# Shaping a minibinder for a polysaccharide biosynthesis domain protein

The surface covered by the binder was formed by several helices and their adjoining loops, with a tryptophan and a phenylalanine lying among lysines and polar residues. It belonged to a polysaccharide biosynthesis domain-containing protein from Flavobacteriales.

Target sequence: MDLYEKLVKTNPGNGSVNEYRYLGALIEKYAPGNLLVFSVGKDSNLWMTLNKNGNTVFCEDVRKWIRFSRKITPEINVVKVNYRTRRKQWEELLGQDHKLQMRLPDFVKNTVWDVVFVDGPRGYNDKVPGRMQSIFSAAQLKTRNLLVHDCDREVEKTYFTEYIGKPTHVVEKLYHKEFVL

Starting binder sequence: SKAEEALKELQALMAKLEKQGGKKNAKFLKLVRSAVDVVLKDDDDTDEETADFLRQAIAAVEQQLAQ

Computed backbone of the complex, before any changes:
Amino acid sequence: MDLYEKLVKTNPGNGSVNEYRYLGALIEKYAPGNLLVFSVGKDSNLWMTLNKNGNTVFCEDVRKWIRFSRKITPEINVVKVNYRTRRKQWEELLGQDHKLQMRLPDFVKNTVWDVVFVDGPRGYNDKVPGRMQSIFSAAQLKTRNLLVHDCDREVEKTYFTEYIGKPTHVVEKLYHKEFVL
Amino acid sequence: SKAEEALKELQALMAKLEKQGGKKNAKFLKLVRSAVDVVLKDDDDTDEETADFLRQAIAAVEQQLAQ
Repeated sequence: MDLYEKLVKTNPGNGSVNEYRYLGALIEKYAPGNLLVFSVGKDSNLWMTLNKNGNTVFCEDVRKWIRFSRKITPEINVVKVNYRTRRKQWEELLGQDHKLQMRLPDFVKNTVWDVVFVDGPRGYNDKVPGRMQSIFSAAQLKTRNLLVHDCDREVEKTYFTEYIGKPTHVVEKLYHKEFVL
Repeated sequence: SKAEEALKELQALMAKLEKQGGKKNAKFLKLVRSAVDVVLKDDDDTDEETADFLRQAIAAVEQQLAQ
């Protein structure tokens, strides 16, 4: 069982082996590079390993997940972010750029990224923040590659289409847009 | 549950790491146990979220084992 199969084996509805292999290959192509990931999780250590000696930054809103990650991986670079939305607002927020823009640290906004991967915040029901702000804000960054997971969901697909455009590549639920910088 | 499966796997890997060099890895193992205790006491997370935390720890322990 390879490392991607092992990563996926227990969580239906998380990324598939094909999705993680695709992302992993892309990260390796630019490694050591500038990698930004929205949310920490079981995949975080893999991305850091593939981008060893690169600049890997995680954006996370949940304080306990930040604390957990820092305890088990002290070298992790996690920045605390805040979401101001709930998923149920997704239709009304379309076109409201000022409500969609996240506060991101200057170094995040000023970096030219090789890969930006949006896999957070929680987006699975109407009470959680939803990914409207993370998708919108990631689209404002300078990046060679922007990927959004869970684009089988109406909100993620709509926000990808509206603010990023037609994906260059699709791997199951993972949408990928390439940019010429 | 997915969290129970992940915890069983994590505990087995931690035991393996302790056998490999308990004194060498004592600080790391203490940090992992502390982090796991916090996650397991939390009642806000779904089973899938708890499993995700535990699998993040599994990855860290596996990396330590490979050293």

The 67-residue binder met this surface with helix 2, helix 3 and the loop between them. Each candidate was made by swapping residues in the parent, the best design up to that point, and was compared with it. All structures and outcomes here were computed predictions about the interface, not measurements.

## 1. Asp45Glu and Asp52Pro

For the Asp45Glu and Asp52Pro variant, predicted affinity fell far below the parent's. The binder's loop residue Asp45 had formed salt bridges with target Lys64 and Arg122, while its Asp52 had hydrogen-bonded to the backbone of target Lys42. The variant could not be placed reliably on the target. Proline may have disrupted helix 3, though neither swap was tested alone.

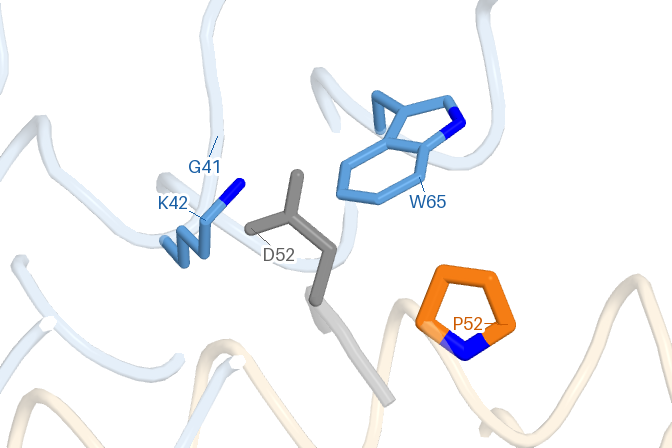
Asp52Pro, with the old side chain in gray, the new one in orange, and target Gly41, Lys42 and Trp65 in blue. Each close-up shows one of several predicted models, with close polar atoms joined by dashes; the text follows the consensus of the predictions, so the two can differ.

## 2. Glu9His and Gln56Met

With Glu9His and Gln56Met, the predicted binding outlook was strongly positive, and this candidate became the parent. On helix 3, Gln56 had touched target Gly41, Phe68 and Ile72 and hydrogen-bonded to Ser69. Methionine lay against target Gly41, Lys42, Trp65, Phe68 and Ser69, and its nonpolar side chain probably suited this partly aromatic pocket. His9, on helix 1, only grazed target Thr10, but its contribution was not isolated.

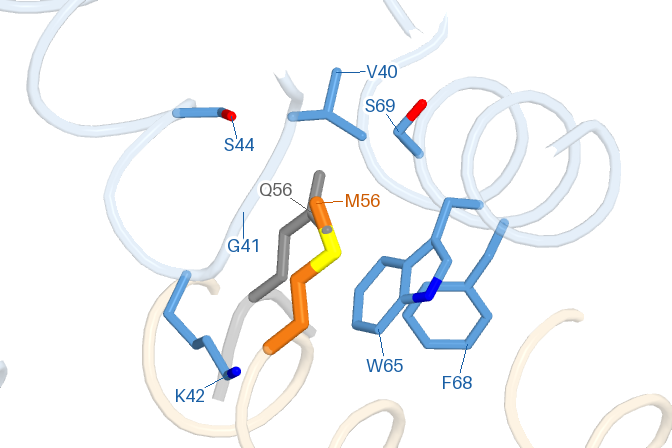
Gln56Met among target Gly41, Lys42, Trp65, Phe68 and Ser69.

## 3. Asp52Gln

With Asp52Gln, the design was predicted to rank below the parent as a binder. Both side chains rested on target Trp65, so the contacts did not explain the loss. Aspartate's negative charge may have been useful near target Lys42.

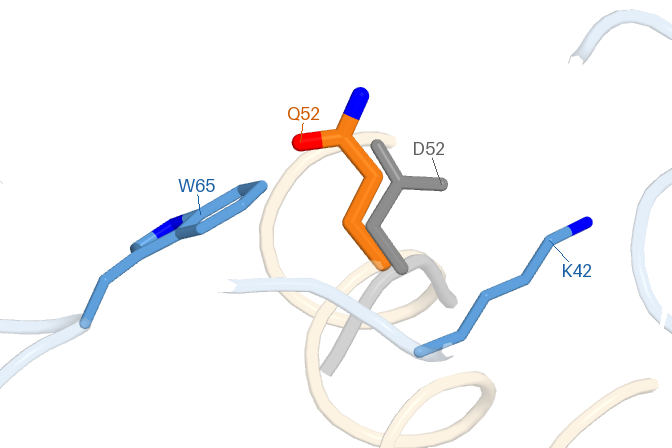
Asp52Gln beside target Lys42 and Trp65.

## 4. Asp52Ile and Phe53Ile

For Asp52Ile with Phe53Ile, modelled affinity dropped sharply. Ile52 still met target Trp65. Next along helix 3, Phe53 had covered target Lys64, Trp65 and Phe68, whereas isoleucine reached only the two aromatics. Losing the broad ring, the neighboring charge or both could have been responsible.

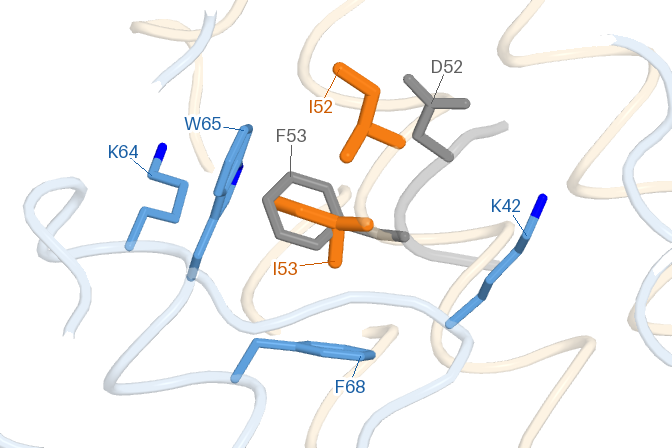
Phe53Ile and Asp52Ile with target Lys42, Lys64, Trp65 and Phe68.

## 5. Met56Phe

The computed binding outlook for Met56Phe was strongly positive, and the swap was carried forward. Phenylalanine kept methionine's partners and added target Val40 and Ile72. A rigid ring probably filled the space between the target's loop and helix more completely than a flexible chain had.

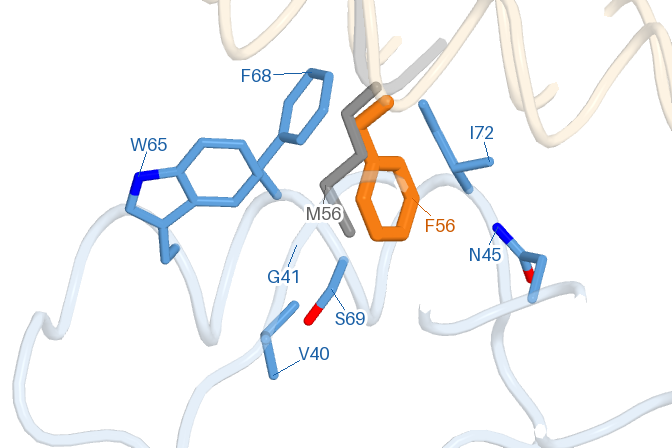
Met56Phe among target Val40, Gly41, Trp65, Phe68 and Ile72.

## 6. Arg55Lys

With Arg55Lys, the binder ranked far below the parent in predicted binding. Both residues reached from helix 3 to target Thr10 and Asn11, but only arginine hydrogen-bonded to the Thr10 backbone. Because the charge was unchanged, that bond seemed to be the important difference.

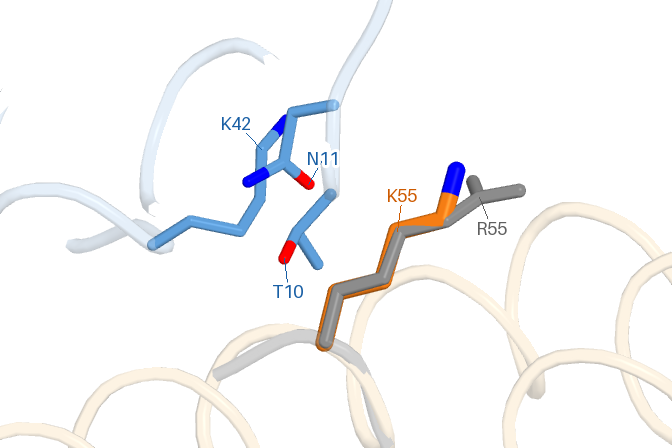
Arg55Lys beside target Thr10, Asn11 and Lys42.

## 7. Asp42Trp and Ala60Tyr

For the Asp42Trp and Ala60Tyr variant, expected affinity fell. In the binder's loop, tryptophan replaced a salt bridge to target Lys64 with simple packing. On helix 3, Tyr60 pressed against target Asn45 and Ile72, which alanine had only brushed, while binder Phe56 lost touch with target Ser69. The missing charge pair or crowding beside the pocket may have outweighed the added contact.

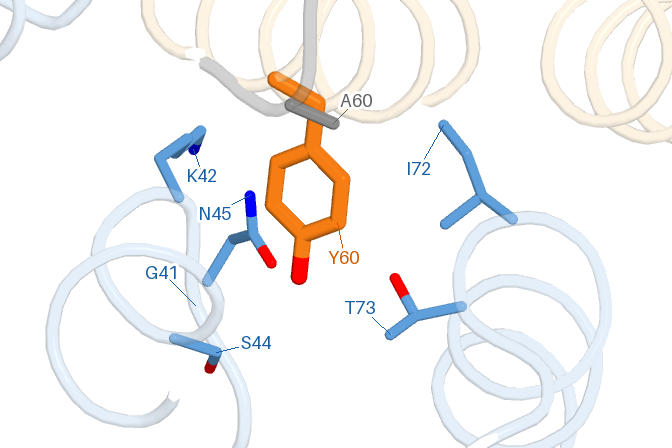
Ala60Tyr near target Asn45, Ile72 and Thr73.

## 8. Ala66Arg

The predicted binding outlook for Ala66Arg was neutral, and the parent was retained. Either residue touched target Leu3 from the end of helix 3. Elsewhere, hydrogen bonds to target Lys71 and Asn11 appeared as binder Glu62 lost its salt bridge to target Lys6, so gains and losses may have balanced.

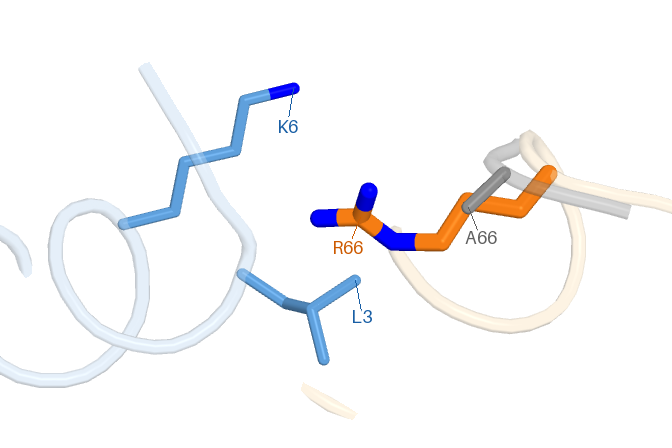
Ala66Arg beside target Leu3 and Lys6.

## 9. Ala35Gly and Asp45Met

With Ala35Gly and Asp45Met, the design was expected to rank far below the parent as a binder. Ala35, on helix 2, had nestled against target Phe68, Lys71 and Ile72, which glycine scarcely reached. Met45 gave up the salt bridge to target Lys64. Glycine could have both left a gap and loosened the helix, although the two swaps were not separated.

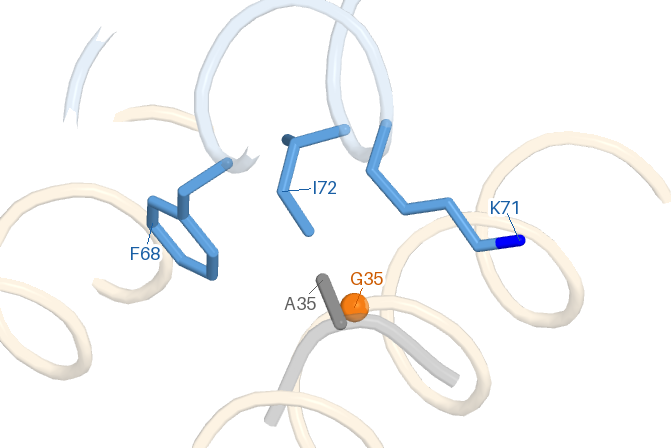
Ala35Gly facing target Phe68, Lys71 and Ile72.

## 10. Phe53Trp and Gln63Ser

For Phe53Trp with Gln63Ser, predicted affinity fell steeply. Trp53 met the same target residues as phenylalanine. Farther along helix 3, Gln63 had lain against target Asn45 and Leu46 and hydrogen-bonded to Thr49, whereas serine made no lasting contact. Serine was probably too short, and the larger ring may also have fitted less well.

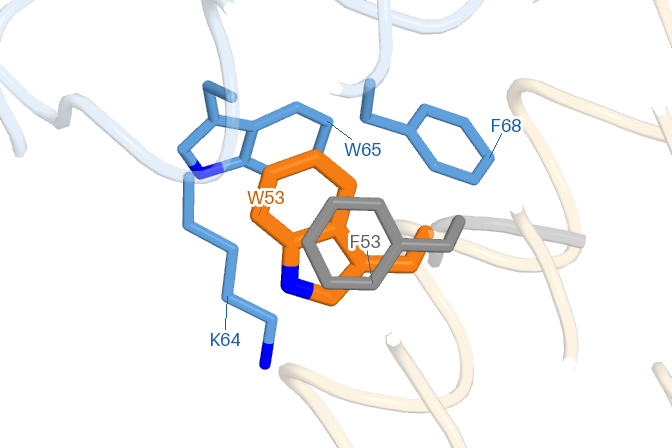
Phe53Trp against target Lys64, Trp65 and Phe68.

## 11. Ala59Gly and Glu62His

The modelled binding outlook for Ala59Gly with Glu62His was neutral, and neither helix 3 swap was kept. Glycine retained little of alanine's contact with target Lys42. Histidine still leaned on target Lys6, but without glutamate's salt bridge, again suggesting that this charge pair was dispensable.

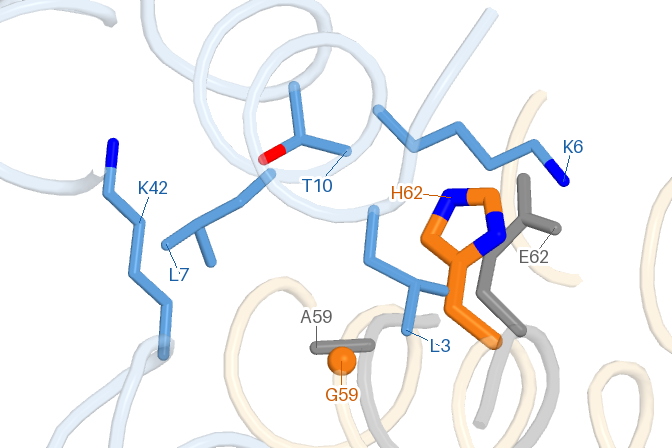
Glu62His and Ala59Gly with target Lys6, Thr10 and Lys42.

## 12. Arg55His and Ala66Val

With Arg55His and Ala66Val, the binder was predicted to rank alongside the parent, which stayed in place. Unlike lysine, histidine preserved the hydrogen bond to the backbone of target Thr10, supporting the idea that this bond mattered more than charge. Val66 lost contact with target Leu3 at no evident net cost.

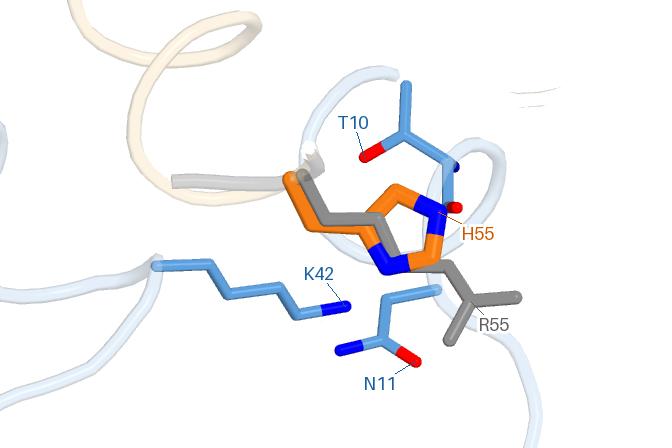
Arg55His beside target Thr10, Asn11 and Lys42.

## 13. Asp45Leu and Phe56Tyr

For the Asp45Leu and Phe56Tyr variant, predicted affinity rose, and both swaps were carried forward. Tyrosine kept all of phenylalanine's packing and added hydrogen bonds to target Asn45 and Thr73. Binder Leu45 only skimmed target Lys64, losing the salt bridge. The hydroxyl plausibly suited the pocket's polar edge, but the improvement belonged to the pair.

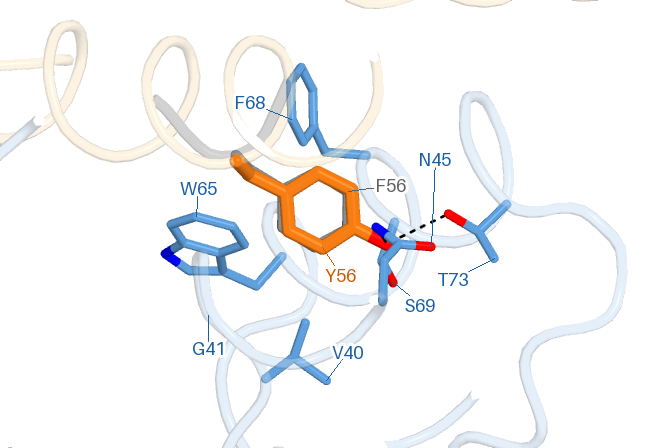
Phe56Tyr among target Asn45, Trp65, Phe68 and Thr73.

## 14. Ala35Leu and Tyr56Trp

The computed binding outlook for Ala35Leu with Tyr56Trp was strongly negative. No dependable bound arrangement emerged, so new contacts could not be assigned. Both original residues had sat against target Phe68 and Ile72, and enlarging either may have overfilled that space.

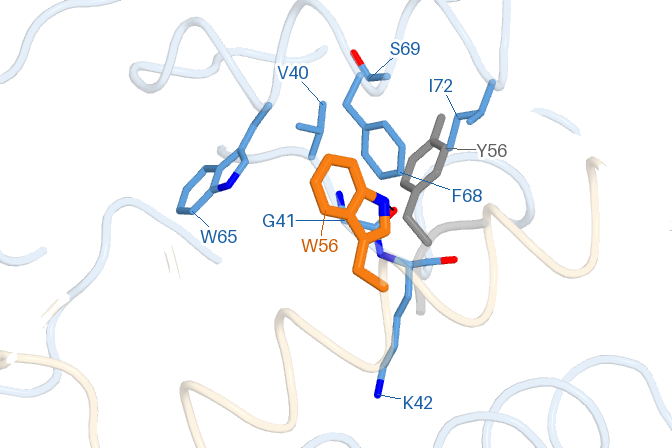
Tyr56Trp with target Val40, Trp65, Phe68 and Ile72.

## 15. Ala35Val and Glu62Lys

With Ala35Val and Glu62Lys, the binder ranked far below the parent in predicted binding. Valine kept target Phe68 but lost Lys71 and Ile72. Binder Lys62 met target Thr10 instead of Lys6, perhaps through charge repulsion. The hydrogen bonds from binder Arg55 to target Thr10 and from binder Tyr56 to target Asn45 also disappeared, suggesting that one or both swaps had shifted the interface.

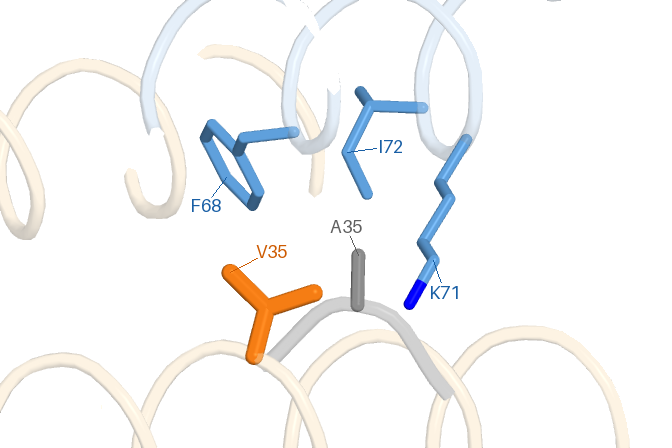
Ala35Val facing target Phe68, Lys71 and Ile72.

## The best design and what the target wanted

Candidate 13 was the best overall. It differed from the start by Glu9His, Asp45Leu and Gln56Tyr and was predicted to bind far better, with a confidently modelled interface.

Final binder sequence: SKAEEALKHLQALMAKLEKQGGKKNAKFLKLVRSAVDVVLKDDDLTDEETADFLRYAIAAVEQQLAQ

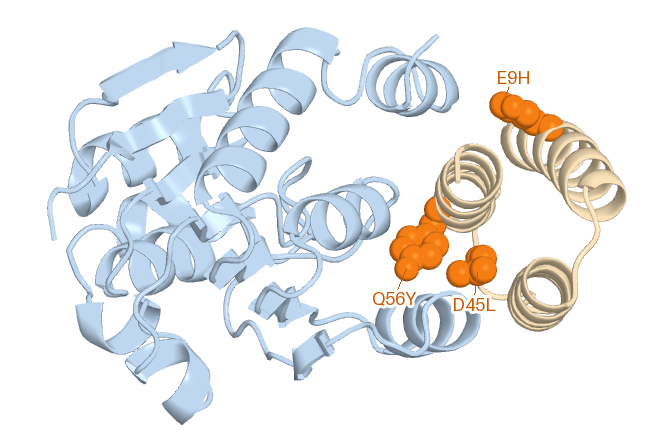
The final complex, with the target in pale blue, the binder in pale orange, and side chains that differ from the start as orange spheres.

The predictions favored an aromatic ring at binder position 56, in the pocket lined by target Val40, Gly41, Trp65, Phe68 and Ile72. In the best design this was tyrosine, which also reached polar partners. Around it they favored phenylalanine at 53, a small alanine at 35 and aspartate at 52. Toward the edges, they favored arginine or histidine at 55 to bond with the target's backbone, and a long polar glutamine at 63. The preferences at 35, 53 and 63 rested on paired swaps and were less certain.

Binder position 66 appeared tolerant, and the salt bridges from 45 and 62 seemed optional. The predictions disfavored lysine at 55 and glutamine at 52. They also went against pairs of swaps that put proline in helix 3, shrank or enlarged Ala35, placed tryptophan at 42, 53 or 56, added bulk at 60, shortened Gln63 or reversed the charge at 62.